# Mutating a nanobody against a DUF2958 domain-containing protein

The target was a DUF2958 domain-containing protein from Hyphomicrobiales.

Target sequence: MKIFTKEILDQLAANGAATRAAQNAGQREPDHVPVVKVFNPYGDATWLLTESDPAEPDRLYGLCDLGMGEPELGYVARSEMESVRVNIGGHGLPLERDLYWSTEEPLSVHTERARQARRIMS

Starting nanobody, numbered sequentially along the chain: DVQLVESGGGLVQPGGSLRLSCAASGFTFSLKVMGWFRQAPGKEREFIGAIILSKGEEFYAVSEWGRFTISRDNSKNTLYLQMNSLRPEDTAVYYCAASSRGASLFTREADYWGQGTLVTVSS

The two are predicted to dock like this:
Amino acid sequence: MKIFTKEILDQLAANGAATRAAQNAGQREPDHVPVVKVFNPYGDATWLLTESDPAEPDRLYGLCDLGMGEPELGYVARSEMESVRVNIGGHGLPLERDLYWSTEEPLSVHTERARQARRIMS
Amino acid sequence: DVQLVESGGGLVQPGGSLRLSCAASGFTFSLKVMGWFRQAPGKEREFIGAIILSKGEEFYAVSEWGRFTISRDNSKNTLYLQMNSLRPEDTAVYYCAASSRGASLFTREADYWGQGTLVTVSS
Repeated sequence: MKIFTKEILDQLAANGAATRAAQNAGQREPDHVPVVKVFNPYGDATWLLTESDPAEPDRLYGLCDLGMGEPELGYVARSEMESVRVNIGGHGLPLERDLYWSTEEPLSVHTERARQARRIMS
Repeated sequence: DVQLVESGGGLVQPGGSLRLSCAASGFTFSLKVMGWFRQAPGKEREFIGAIILSKGEEFYAVSEWGRFTISRDNSKNTLYLQMNSLRPEDTAVYYCAASSRGASLFTREADYWGQGTLVTVSS
């Protein structure tokens, strides 16, 4: 079982490299399309991730929603996401990638929609 | 602001148990997530587990599954870590952490940190 496939990791890294290049050039950062949706299948937590940091590849960026009505942009550690278990009735269950999910909308659109709805609507 | 004070650390034999406490004080109304981390000498700070305060959802590092349990006393703004079946490699300083932001679940970038409590597991 894999939350982050090689293809997903490569795209996250490519997006991060593009962001870093824009920063170094003093240009506006790209508004990336989210690459992967990760969620807690037994709760409300959801993440839409767009990029990894070229200098710190474990550090992922995206729209984060812990189910508390306050979705926001932020960072998560890939290694922590892959290694955590949700306690469901004494059973330790992993976070999951949404296998049937895709989007063509950039992160900013998802963020605005989520802020209005007070949750990720994807 | 928020202050976190850990207690309950000490020396314990392998196979033993300890219960750590983390008392939160100050502007605790704003807190969204609380959790436990540890740091052994010469190692990076390591995630143990966390709880989303409004929902009670609990998340644990897979390496600690079955041995460590997080609980809380909402009336006292206190978070607990029950540690069972302790091993010498569990020797570390244990830190309580908390965040007022809804995006920071497992991150080493929590807004508030305690000073830590030392747990030594040795025969």

All structures and effects on binding below were computed, so they are plausible estimates rather than measurements.

Trial 1. The mutations E57A and R101L changed the binder's CDR2 and CDR3 loops. E57 had grazed target N40, Y42, G43 and D44, and R101 had grazed target E72. The predicted interface was likely worse than that of the parent sequence, here the starting nanobody. A57 made no lasting contact, while L101 rested on target E72 and binder T107 met target V76. Losing polar side chains beside polar target residues may have outweighed this packing, but neither mutation was tested alone.

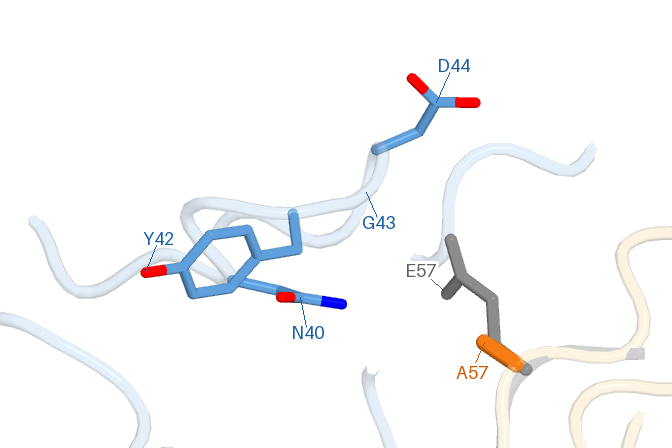
E57A near target N40, Y42, G43 and D44, with the old side chain gray, the new one orange and target residues blue. Each close-up shows one of several predicted models, with close polar atoms joined by dashes; the text goes by what most predictions agree on, which may be fewer bonds.

Trial 2. S100T enlarged a CDR3 serine that had no stable contact with the target. With this mutation in the binder, predicted affinity held, and the parent sequence was kept. T100 also stayed clear of the target, which probably explains the tolerance, although binder I52 gained a contact with target L66.

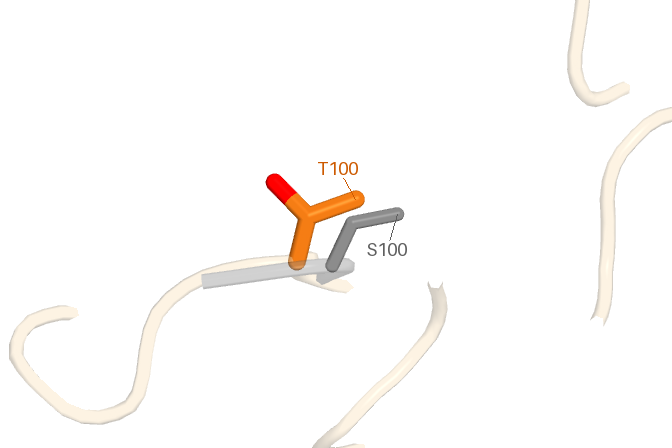
S100T, with no target residue close enough to draw.

Trial 3. F59I and L105K replaced residues that lay against target V86 and L66, respectively. Modeling suggested that the binder lost much of its affinity. It could no longer be placed reliably on the target. A charge beside a leucine and the loss of an aromatic ring beside a valine were both plausible causes.

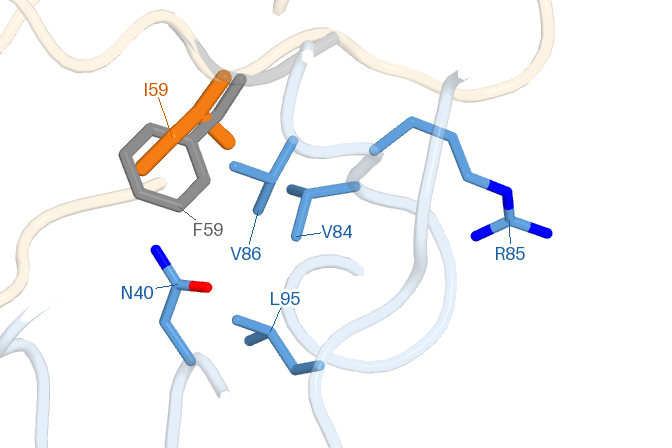
F59I near target V84, V86 and L95.

Trial 4. R108L removed a CDR3 arginine that formed a salt bridge with target E80. The mutation seemed to leave predicted affinity where it was, and it was not adopted. L108 settled against target V76 and A77, so nonpolar packing may have made up for the missing charge pair.

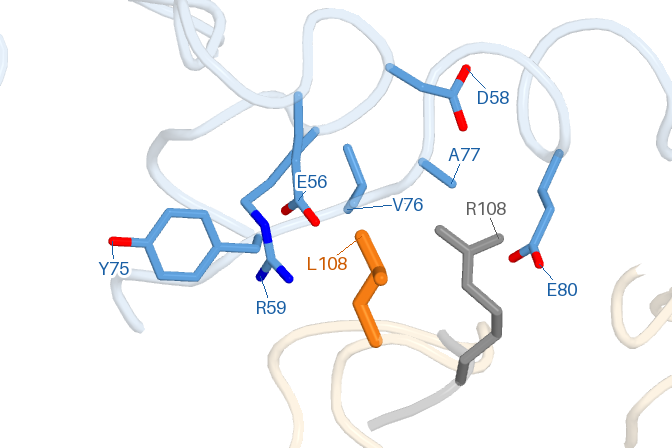
R108L near target V76, A77 and E80.

Trial 5. I52D put an acid in place of a CDR2 isoleucine that touched target M68. Its effect was to reduce predicted binding. D52 still touched M68, and binder E57 gained a hydrogen bond to target N40 and contact with V86. The likely cost was drawing a carboxylate out of water to face a nonpolar methionine.

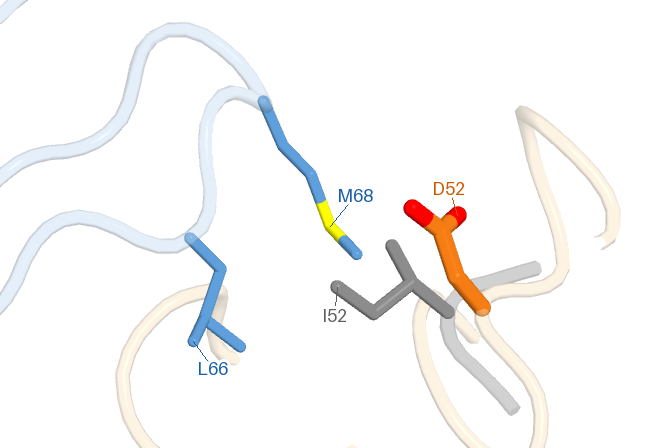
I52D near target L66 and M68.

Trial 6. A103S altered an alanine nestled against target C64 and E72, and R108N replaced the arginine paired with target E80. The predicted binding outlook was likely neutral, and the parent sequence stood. S103 kept both contacts, while N108 had no steady partner. Serine was apparently small enough to fit, and the salt bridge again looked dispensable in this background.

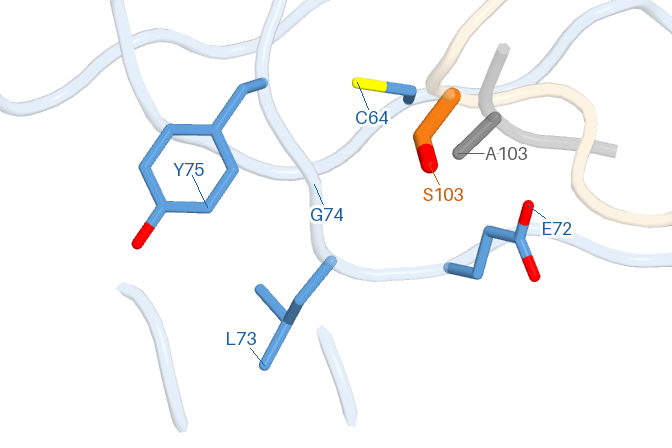
A103S near target C64, E72 and G74.

Trial 7. S104A and T107S trimmed two CDR3 residues that only brushed target L66 and E80, respectively. The modeled interface was likely better than that of the parent sequence, and both mutations were carried forward. A104 made no consistent contact, S107 lightly touched target Y75 and E80, and binder I52 now reached target L66. These contacts did not readily explain the gain, since the same I52 contact had appeared without benefit in trial 2.

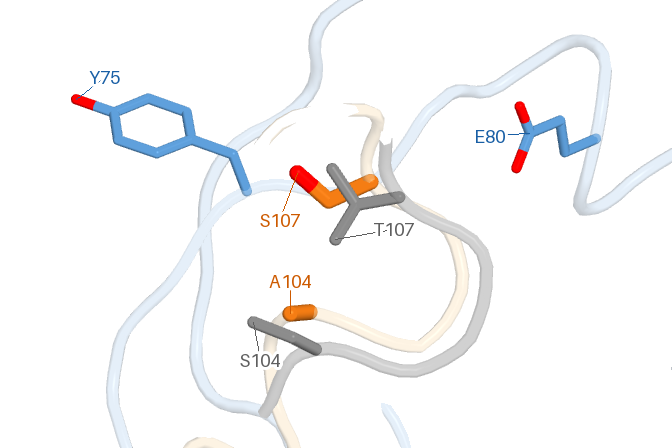
T107S and S104A, with target Y75 and E80.

Trial 8. E57A shortened the glutamate that skimmed target N40, G43 and D44, and L105Q replaced the leucine lying on target L66. With these mutations in the binder, predicted affinity fell sharply. No dependable bound arrangement emerged. Together with trial 3, this suggested that binder position 105 needed a hydrophobic side chain, although both trials included a second mutation and E57A had also featured in the loss in trial 1.

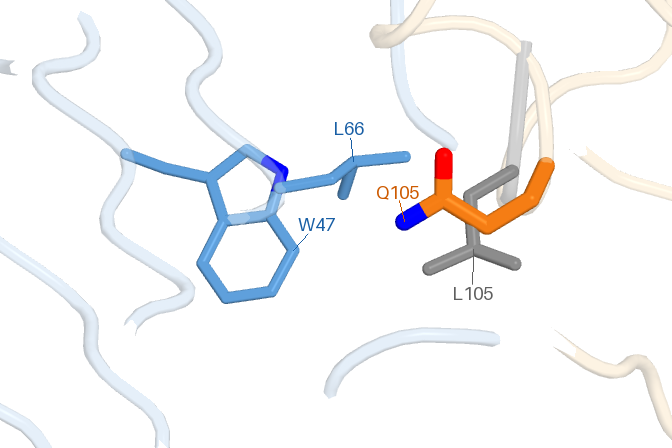
L105Q near target W47 and L66.

Trial 9. E57T changed the same glutamate, and S107L enlarged the serine loosely touching target Y75 and E80. Modeling suggested that the binder retained its affinity, and neither mutation was kept. T57 grazed target N40 and V86, while L107 found no steady partner. Binder L105 gained contact with target W47 and binder R108 paired with target D58, but binder F106 lost a backbone hydrogen bond to target A77. These shifts may have cancelled out.

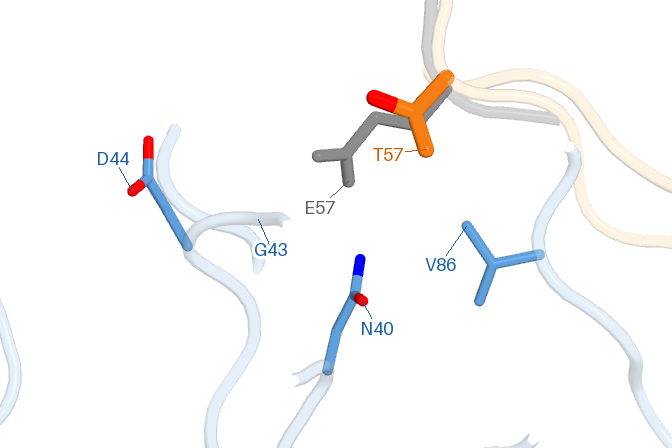
E57T near target N40, G43, D44 and V86.

Trial 10. I52V shortened the isoleucine spanning target L66 and M68, and F59M replaced the ring on target V86. The pair seemed to leave predicted affinity far lower. V52 reached only M68, while M59 touched target V84 and V86. Binder R101 gained packing on target E72, but binder A103 lost its hydrogen bond there, and binder F47 and F106 lost target V84 and M81, respectively. Both replacements were hydrophobic, so side-chain shape probably mattered too.

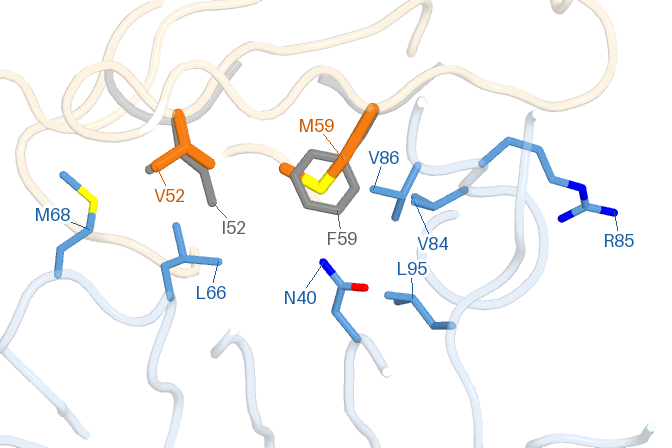
F59M and I52V, with target L66, M68, V84 and V86.

Trial 11. E58F replaced a glutamate that hydrogen-bonded to target N87, partly backbone to backbone, and R108N again removed the salt bridge to target E80. The net effect was to weaken predicted binding. F58 only skimmed target R85, V86 and N87, and N108 hardly reached E80. Because R108N had been tolerated in trial 6, the lost bonds to the target strand were the likelier cause.

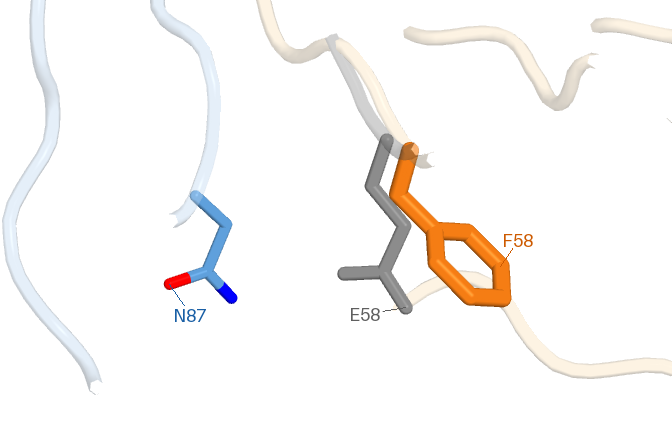
E58F near target N87.

Trial 12. G102S added a side chain to a glycine whose backbone hydrogen-bonded to target E72, and E109I removed a salt bridge with target R59. The predicted binding outlook was likely positive, and both mutations entered the parent sequence. S102 kept the backbone bond, added a hydrogen bond to the backbone of target E70 and touched target L66, whereas I109 had no lasting contact. Binder S54 also met target M68, and binder E57 engaged target N40 and G43. The serine's extra contacts offered a plausible explanation, though its effect was not isolated.

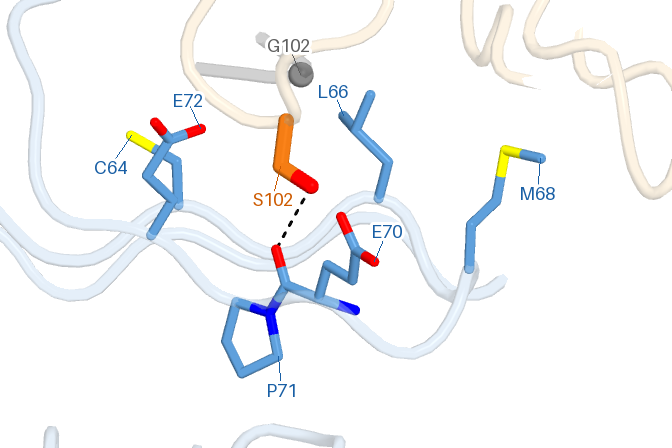
G102S near target L66, E70 and E72.

Trial 13. S54R enlarged the serine on target M68, and F59M again replaced the phenylalanine on target V86. The computed interface was likely far worse than that of the parent sequence. Both new residues kept those partners, but binder F47 lost target V84 and binder L105 lost target W47. All three trials that replaced F59 had now fared very poorly, each with a different companion mutation. Its rigid ring may have helped organize the surrounding hydrophobic packing.

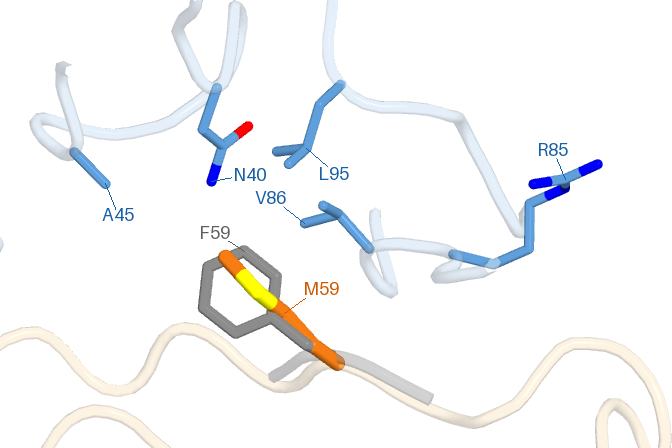
F59M near target N40, V86 and L95.

Trial 14. L53I changed a residue that grazed target M68. F106Y added a hydroxyl to a ring set among target W47, E80, M81 and V84, at a position that also shared a backbone hydrogen bond with target A77. With both in the binder, predicted affinity dropped steeply. I53 had no stable contact, and Y106 kept only E80 and V84. Binder S54, K55 and E57 lost packing as well, although S102 gained a hydrogen bond to target E72. The largely nonpolar pocket probably accommodated the hydroxyl poorly, but L53I may have contributed.

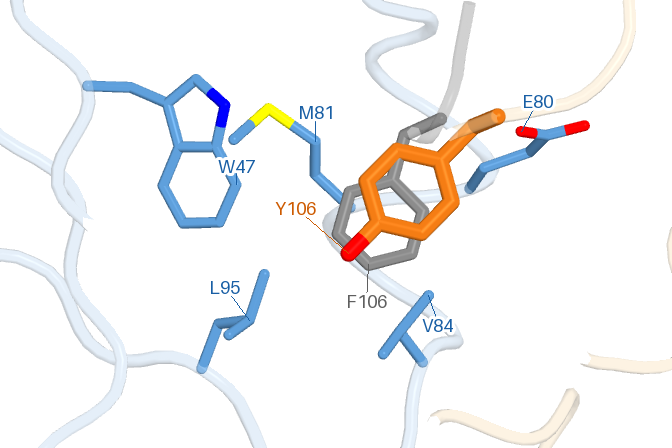
F106Y near target W47, E80, M81, V84 and L95.

Trial 15. A103P replaced the alanine that touched target C64 and E72 and hydrogen-bonded to E72 through its backbone, while I109V shortened a residue with no steady partner. Modeling suggested that the binder lost a great deal of affinity. V109 stayed out of contact, and P103 kept the packing and added target G74, but the hydrogen bond disappeared. Proline lacks the backbone NH of alanine and serine, which could explain why A103S had been tolerated and this pair was not.

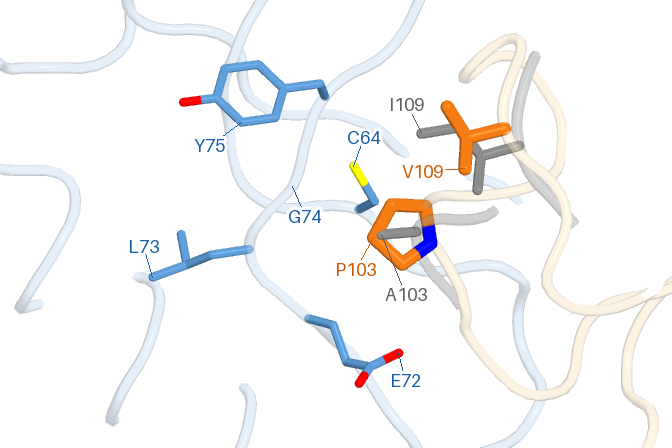
A103P and I109V, with target C64, E72 and G74.

Trial 16. S107T restored threonine where serine brushed target Y75, V76 and E80. R108S removed an arginine that by now formed salt bridges with target D58 and E80, lay against A77 and E80, and hydrogen-bonded to S79. The mutations appeared to leave predicted affinity much lower. T107 made a backbone hydrogen bond to E80, but S108 held no contacts. Binder K55 also lost packing on target D44, and binder A103 lost its bond to target E72. The arginine, replaceable earlier, may have grown more important as it gained partners, or undoing part of trial 7 may have been costly.

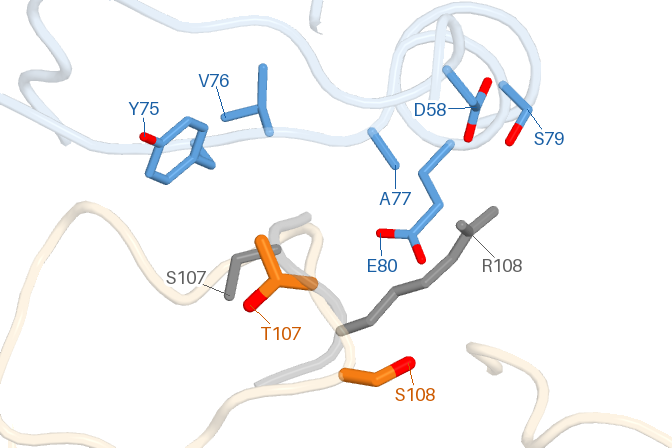
R108S and S107T near target D58, A77, S79 and E80.

Trial 17. A110W placed a large aromatic side chain at a CDR3 position with no stable target contact. Its effect was to boost predicted binding, and it was retained. W110 made no steady contact either, and binder R108 lost its packing on target E80 while keeping the salt bridge. The contacts did not explain the gain, although the tryptophan may have steadied the loop.

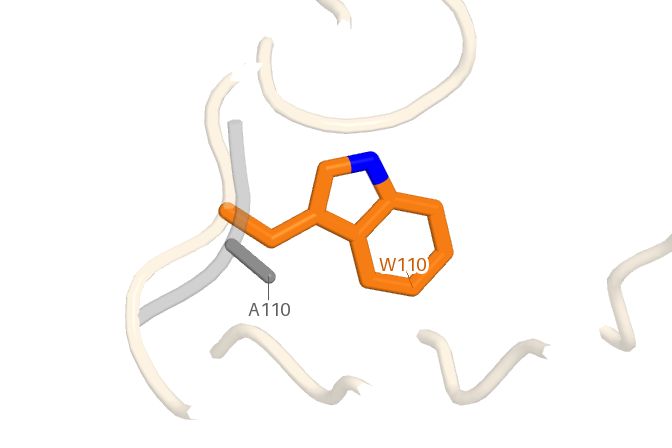
A110W, with no target residue close enough to draw.

The best design overall came from trial 17 and carried G102S, S104A, T107S, E109I and A110W. It was predicted to be far better than the starting nanobody, and its interface was modeled with confidence.

Final sequence: DVQLVESGGGLVQPGGSLRLSCAASGFTFSLKVMGWFRQAPGKEREFIGAIILSKGEEFYAVSEWGRFTISRDNSKNTLYLQMNSLRPEDTAVYYCAASSRSAALFSRIWDYWGQGTLVTVSS

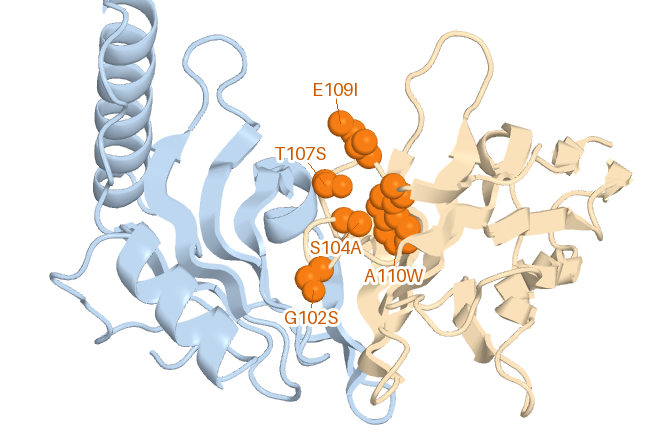
The final complex, with the target pale blue, the binder pale orange and side chains that differ from the start as orange spheres.

Against this target, the predictions favored a closely fitted hydrophobic center. Binder F106 sat among target W47, M81, V84 and L95, binder F59 on target V86 and L95, binder L105 on target W47 and L66, and binder I52 on target L66 and M68. Designs that added polarity or changed shape at these positions fared worse, although most carried a second mutation.

Around that center, the predictions favored hydrogen bonds and charge pairs. These came from small residues at binder positions 102 and 103 beside target E70 and E72, from binder E58 at target N87, and, in the later designs, from binder R108 at target D58 and E80. Binder K32 and K55 paired with target E70 and D44, and framework residues F47, Y60, V62 and W65 also made contact, but none of these was varied. The predictions further favored A104 with S107, I109 with S102, and W110 in CDR3, even though most of these had little direct contact. They argued against an acid at binder position 52, a polar residue at 105, proline at 103, and replacing the phenylalanine at either 59 or 106.